User: A methionine in a proline-rich loop marks this site on the Ig-like domain of a cytochrome c-type biogenesis protein H from Betaproteobacteria.

The target is: MRGSDKAAANAAVTGTVALGALAGKAPAPRDTVFIFARAVQGPRMPLAVLKRQGRDLPVTFTLDDTLALSPANRLSAHSEVMLEARISPGGTAMPHAGDLFGQAGPVALGSSDVWIVIDRTAP

The starting minibinder, 89 residues long, is: SEELVERFERILERALDVVEELTAEEAMRMLRFLKRLARRLMERLDEEGRRRIRRLLLDHMSGVAGYFKAMYGDSEFVERVKRLMEEVQ

Modelled complex:
Amino acid sequence: MRGSDKAAANAAVTGTVALGALAGKAPAPRDTVFIFARAVQGPRMPLAVLKRQGRDLPVTFTLDDTLALSPANRLSAHSEVMLEARISPGGTAMPHAGDLFGQAGPVALGSSDVWIVIDRTAP
Amino acid sequence: SEELVERFERILERALDVVEELTAEEAMRMLRFLKRLARRLMERLDEEGRRRIRRLLLDHMSGVAGYFKAMYGDSEFVERVKRLMEEVQ
Repeated sequence: MRGSDKAAANAAVTGTVALGALAGKAPAPRDTVFIFARAVQGPRMPLAVLKRQGRDLPVTFTLDDTLALSPANRLSAHSEVMLEARISPGGTAMPHAGDLFGQAGPVALGSSDVWIVIDRTAP
Repeated sequence: SEELVERFERILERALDVVEELTAEEAMRMLRFLKRLARRLMERLDEEGRRRIRRLLLDHMSGVAGYFKAMYGDSEFVERVKRLMEEVQ
């Protein structure tokens, strides 16, 4: 029982994205919040992505292989990942300088209650 | 042989490092460039090497299409990439 539950849990990361202490800054309710898993080592393109809205914050997430962008580079192929959340005004996916973001990790696959705190701006 | 495949793999990794900054048209141009490069490399490889290059390229194209679908909902880009992948196979 424990082994099969552990194997399933090791395929996912769960947590919460929250706004940190950002002086005078808050996302618009309809701004897109992208939540990414990225490889600790290797290419920068995300392994998996979720979308949320600014109004949803603080918001829970689960990232797993059902959200993988490529079968060749699934979350489950990595023992650890980096997590990132970025707020995109107007809902565009293109990153821009000044976008609010936060990071967490490296975190092990199967981690729960991970917090990504949006507390920085993109250079 | 093995060196060429490894070099192609590194080129693909570098391409993935910038995909987030590309428009759909820029990404399509990148994929077409990589297809041309792959074809040239395959001319210098045996059948096993050609299979490896083709697999790397197809996986790369699938990942980039998945990225644009996930980030932008760009179904047209996905269909364009699928057609490009058919040319590789």

How do they meet?

Expert: Every structure and binding change here is computed by a model, not measured. That methionine, the target's Met45, touches Leu16 and Val19 on the binder's first helix and Tyr67 on its third. The binder's Glu20 forms a salt bridge with the target's Arg38, while its Met71 rests on the target's Phe34 and Phe36.

User: How is binding affected by serine 62 to isoleucine with glycine 66 to asparagine?

Expert: Predicted binding improves. Both positions, on the third helix, start out only grazing the target. Now Ile62 packs against the target's Pro71, as does the binder's Asp59, and Asn66 lies against the target's Leu69 and hydrogen bonds to its backbone. A greasy side chain suits a proline ring and an amide suits exposed backbone, so either edit may help. Both are carried forward.

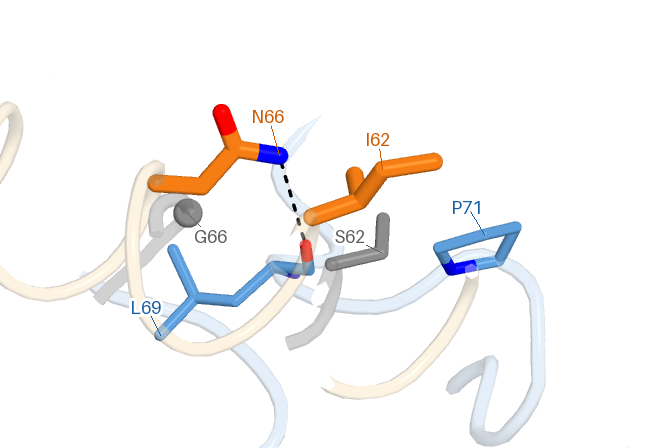
Serine 62 to isoleucine and glycine 66 to asparagine, with old side chains gray, new ones orange and the target's Leu69 and Pro71 blue. Here and below, any dashes link polar atoms that lie close in one sampled model; the discussion ignores those that don't recur across predictions.

User: Is the variant with leucine 16 to phenylalanine and glutamate 20 to asparagine tighter or looser than the best design so far?

Expert: Far looser, by prediction. Leu16 normally packs on the target's Pro43 and Met45, sharing a backbone hydrogen bond with the latter. The variant has no reliable pose, but a ring may crowd that spot, and neutral asparagine cannot replace the salt bridge to the target's Arg38.

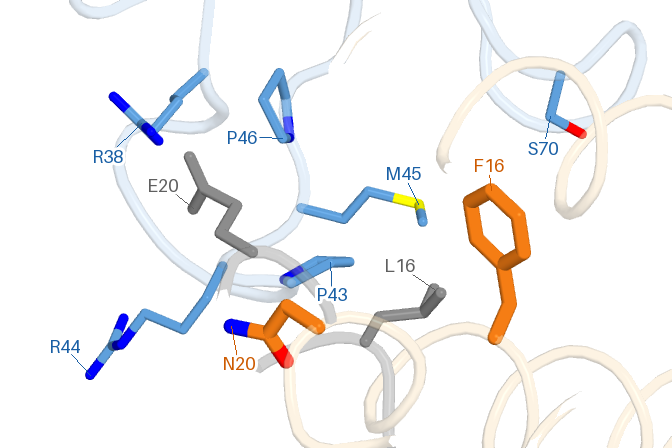
Leucine 16 to phenylalanine and glutamate 20 to asparagine, near the target's Arg38, Pro43, Met45 and Pro46.

User: Are glutamate 6 to arginine, glutamate 13 to aspartate and lysine 82 to glutamate an improvement?

Expert: Yes, a predicted improvement. On the first helix, the shorter Asp13 touches the target's Pro43 just as glutamate does. Positions 6 and 82 make no lasting target contact before or after, and the binder's Met71 and Tyr72 lose the target's Ala93. The contacts don't explain the gain. All three edits join the best design so far.

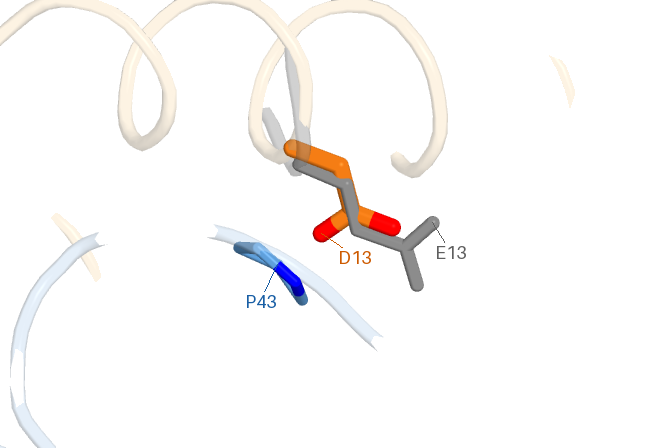
Glutamate 13 to aspartate, beside the target's Pro43.

User: What happens with aspartate 13 to arginine, alanine 24 to proline and asparagine 66 to phenylalanine?

Expert: Modelled binding erodes sharply, and the binder's placement becomes uncertain. Phenylalanine cannot supply Asn66's hydrogen bond to the target's Leu69. Arginine also reverses the charge beside the target's Pro43, and proline may disturb the second helix, away from the interface.

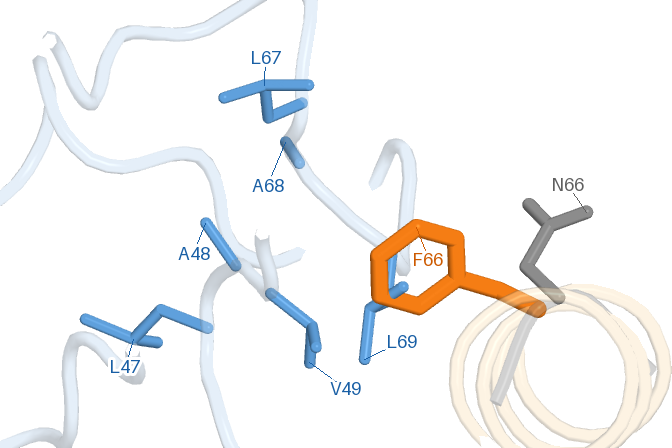
Asparagine 66 to phenylalanine, laid onto the earlier design's pose near the target's Val49 and Leu69.

User: Tighter or looser with arginine 14 to glutamate, leucine 34 to asparagine and leucine 45 to alanine?

Expert: The prediction is much looser. None of these binder positions holds the target, before or after. Yet the binder's Glu20 slips off the target's Pro46, and its Asp59 off Pro71, although its Met71 regains Ala93. Losing leucines from the second helix and a loop may loosen the binder's own fold.

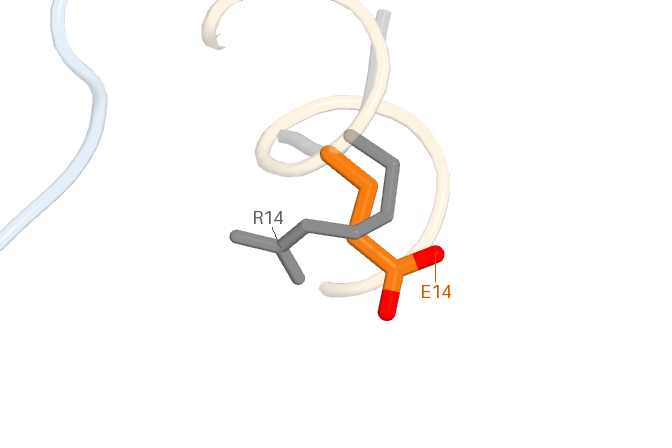
Arginine 14 to glutamate, with no target residue close enough to draw.

User: Do leucine 16 to glutamate, aspartate 17 to serine and glutamate 21 to arginine improve on the best design so far?

Expert: No, they are a large predicted step backward. Glu16 keeps the packing and backbone bond with the target's Met45 but loses Pro43, and its charge probably suits that nonpolar patch poorly. Ser17 touches Pro43 but gives up aspartate's hydrogen bond to the backbone of the target's Arg44. Position 21 goes from grazing the target's Met94 to no stable contact.

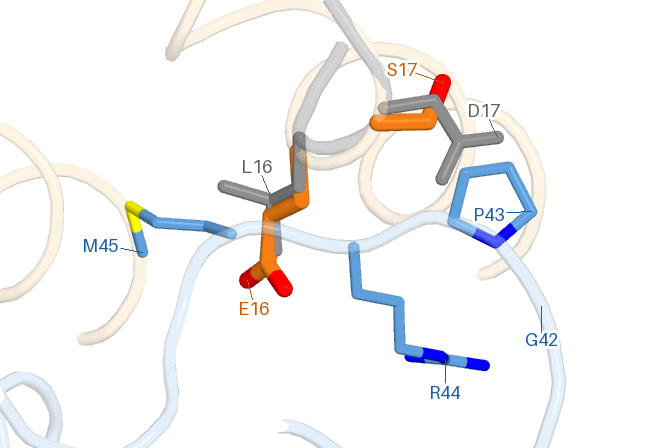
Leucine 16 to glutamate and aspartate 17 to serine, along the target's Gly42 to Met45.

User: How does binding respond to leucine 16 to lysine, aspartate 17 to lysine and tyrosine 67 to phenylalanine?

Expert: It is expected to weaken greatly, and no dependable pose emerges. The lysines replace nonpolar packing and a hydrogen bond acceptor with positive charges near the target's Arg44, which may repel them. Phenylalanine keeps the ring that lies on the target's Met45, Pro46 and Leu69, but the lost hydroxyl can't be judged separately.

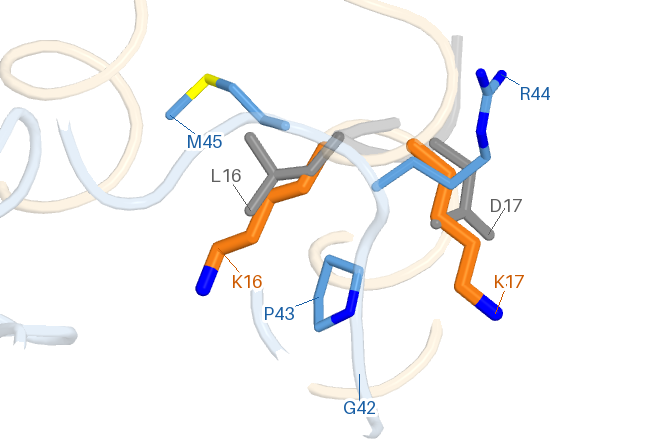
Leucine 16 to lysine and aspartate 17 to lysine, laid onto the earlier design's pose by the target's Pro43, Arg44 and Met45.

User: Would asparagine 66 to lysine with tyrosine 72 to glutamine bind more tightly or more loosely?

Expert: Much more loosely, in a prediction that leaves the pose unsettled. Lysine may be too long to copy Asn66's bond to the target's Leu69 backbone. Glutamine removes the aromatic ring that, in the best design so far, leans on the target's Met94.

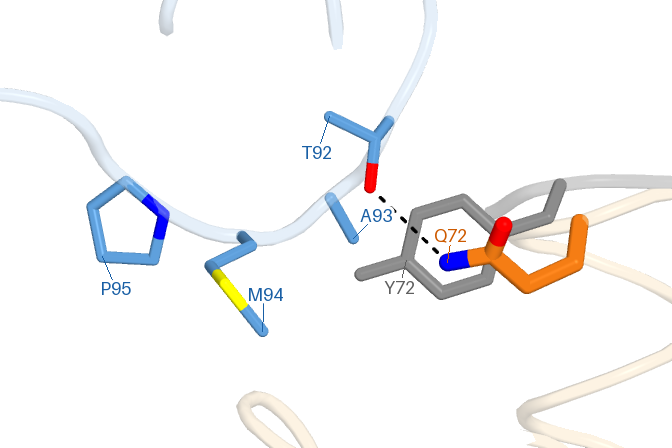
Tyrosine 72 to glutamine, near the target's Ala93, Met94 and Pro95.

User: Is leucine 16 to proline with alanine 70 to proline a step forward?

Expert: No, it is modelled as a major setback, with no trustworthy pose. Proline lacks a backbone amide hydrogen and tends to bend helices. It could distort both the first helix, where Leu16 bonds to the target's Met45, and the third, where Ala70 skims the target's Phe34 and Val49.

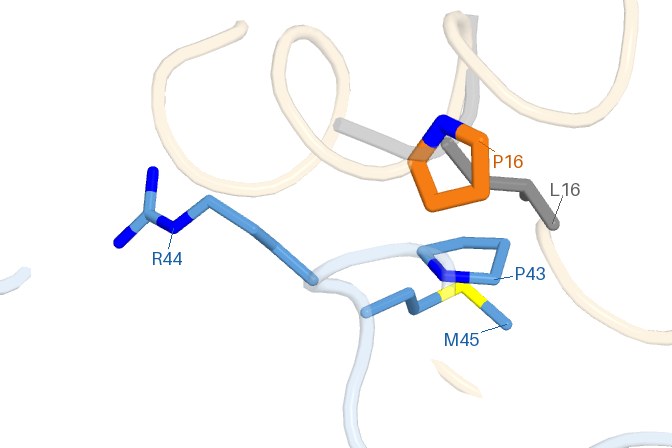
Leucine 16 to proline, laid onto the earlier design's pose beside the target's Pro43, Arg44 and Met45.

User: What do asparagine 66 to alanine and tyrosine 67 to arginine do?

Expert: They cut predicted binding severely, leaving no clear placement. Alanine cannot make the side-chain hydrogen bond to the target's Leu69. Arginine puts a flexible, charged chain where a flat ring covers the target's Met45, Pro46 and Leu69, probably a poor match for those nonpolar residues.

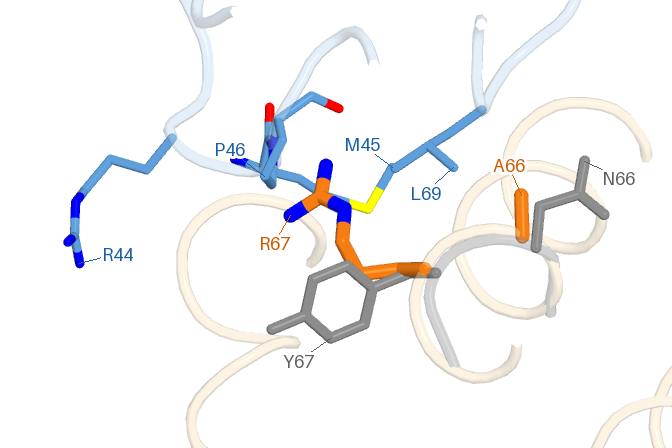
Asparagine 66 to alanine and tyrosine 67 to arginine, laid onto the earlier design's pose by the target's Met45, Pro46 and Leu69.

User: Is the variant with leucine 16 to methionine, glutamate 21 to tryptophan and isoleucine 62 to phenylalanine tighter or looser?

Expert: Its computed binding is far looser. Met16 keeps leucine's contacts, Phe62 still meets the target's Pro71, and Trp21 reaches the target's Pro95. The binder's Tyr72 trades the target's Met94 for Ala93. These contacts don't account for the drop, so touching the same residues is no guarantee of an equal fit.

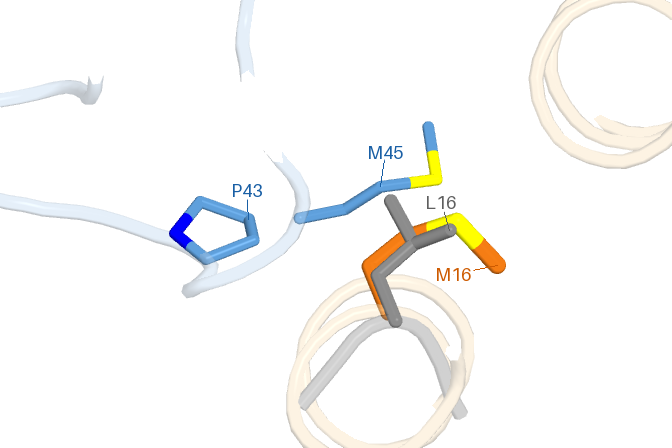
Leucine 16 to methionine, against the target's Pro43 and Met45.

User: Do aspartate 59 to proline, valine 64 to alanine and tyrosine 67 to threonine make a better binder?

Expert: No, a much poorer one in the prediction, and its pose is doubtful. All three sit on the third helix. Proline may kink it where Asp59 meets the target's Pro71 and Ala72. Alanine shortens a side chain that just reaches the target's Met45, and threonine is probably too small to cover what Tyr67 does.

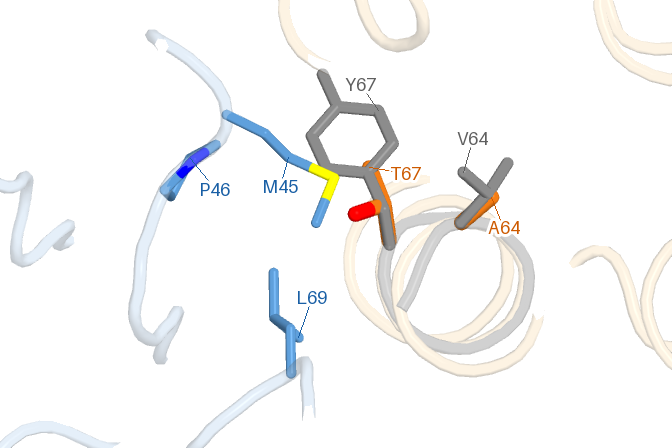
Valine 64 to alanine and tyrosine 67 to threonine, laid onto the earlier design's pose near the target's Met45, Pro46 and Leu69.

User: What is the effect of aspartate 17 to glutamate, aspartate 59 to glutamate and tyrosine 72 to glycine?

Expert: Expected binding falls steeply, with no convincing pose. The glutamates keep their charge, but the added length may upset the bond to the target's Arg44 backbone or the fit against its Pro71 and Ala72. Glycine removes the ring on the target's Met94 and could also destabilize the helix.

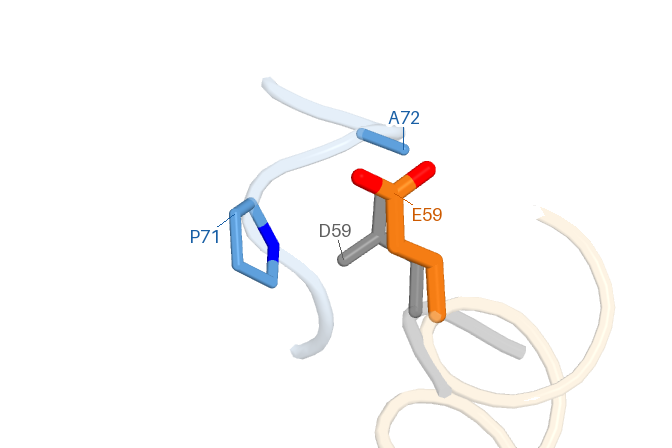
Aspartate 59 to glutamate, beside the target's Pro71 and Ala72.

User: Tighter or looser for aspartate 17 to tryptophan, isoleucine 62 to tryptophan and methionine 71 to tyrosine?

Expert: Far looser, says the model, which cannot place the binder with confidence. Tryptophan cannot accept Asp17's hydrogen bond from the target's Arg44 backbone. The other rings may be too bulky where isoleucine meets the target's Pro71 and flexible methionine settles on its Phe34 and Phe36.

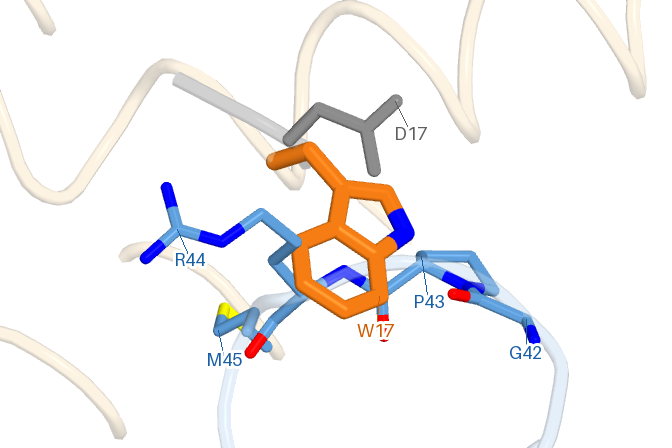
Aspartate 17 to tryptophan, laid onto the earlier design's pose along the target's Gly42 to Met45.

User: Is there an improvement from leucine 16 to tyrosine, glutamate 20 to tryptophan and isoleucine 62 to methionine?

Expert: No, predicted binding is much worse and the pose unreliable. As in an earlier variant, a ring at binder position 16 comes with loss of the charge that pairs with the target's Arg38, so the two remain entangled. Methionine may also sit less snugly than isoleucine on the target's Pro71.

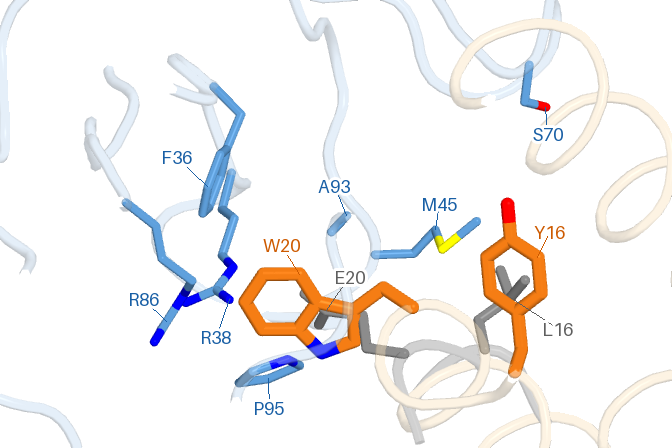
Leucine 16 to tyrosine and glutamate 20 to tryptophan, near the target's Phe36, Arg38 and Met45.

User: How does binding change with valine 19 to tryptophan and valine 64 to tryptophan?

Expert: It drops heavily in the prediction. Trp19 keeps valine's contact with the target's Met45 and adds Pro46, but the binder's Glu20 loses Pro46. Trp64 gives up valine's faint touch on Met45. Despite new contacts elsewhere, the two large rings may strain the packing between the binder's helices.

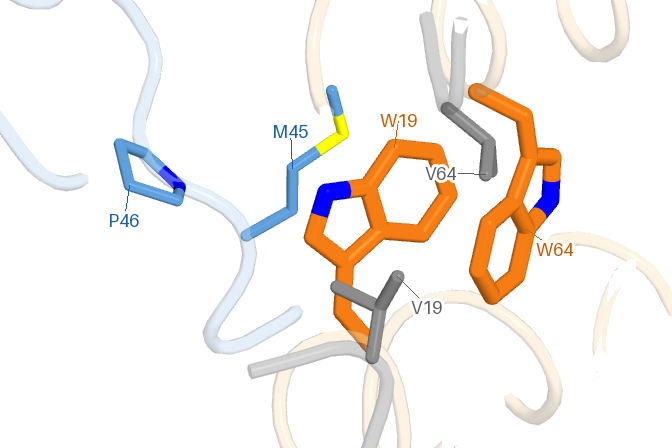
Valine 19 to tryptophan and valine 64 to tryptophan, by the target's Met45 and Pro46.

User: Which design is best overall?

Expert: The one combining glutamate 6 to arginine, glutamate 13 to aspartate, serine 62 to isoleucine, glycine 66 to asparagine and lysine 82 to glutamate. Its modelled interface is confident, and it is predicted to bind far better than the start.

Its sequence is: SEELVRRFERILDRALDVVEELTAEEAMRMLRFLKRLARRLMERLDEEGRRRIRRLLLDHMIGVANYFKAMYGDSEFVERVERLMEEVQ

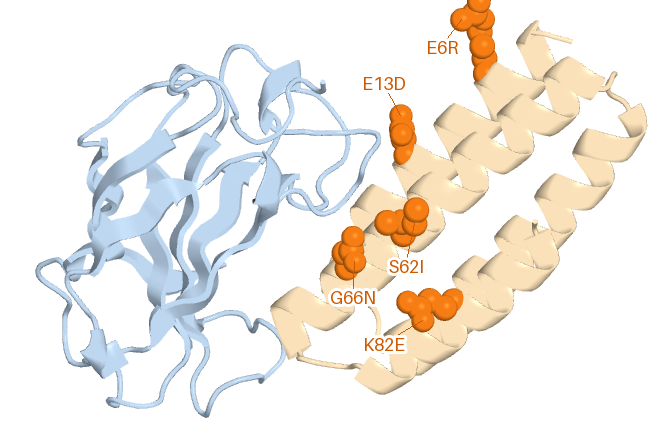
The final complex, with the target pale blue, the binder pale orange and side chains that differ from the start as orange spheres.

User: What does this target want from a binder?

Expert: The predictions favor moderately sized nonpolar side chains, Leu16 and Val19, against the target's Met45, with the ring of Tyr67 alongside. Around them, the binder's Asp13 meets the target's Pro43, Asp17 bonds to the Arg44 backbone, and acidic Glu20 pairs with Arg38.

Along the third helix, they favor Asp59 and branched Ile62 on the target's Pro71, the amide of Asn66 at its Leu69 backbone, flexible Met71 on its phenylalanines, and aromatic Tyr72 on its Met94.

They disfavor variants that put charges on nonpolar patches, bulky rings in place of compact side chains or prolines in helices, or that strip leucines from the binder's body. Because every variant combines edits, these preferences are inferences, and none is established for a single position.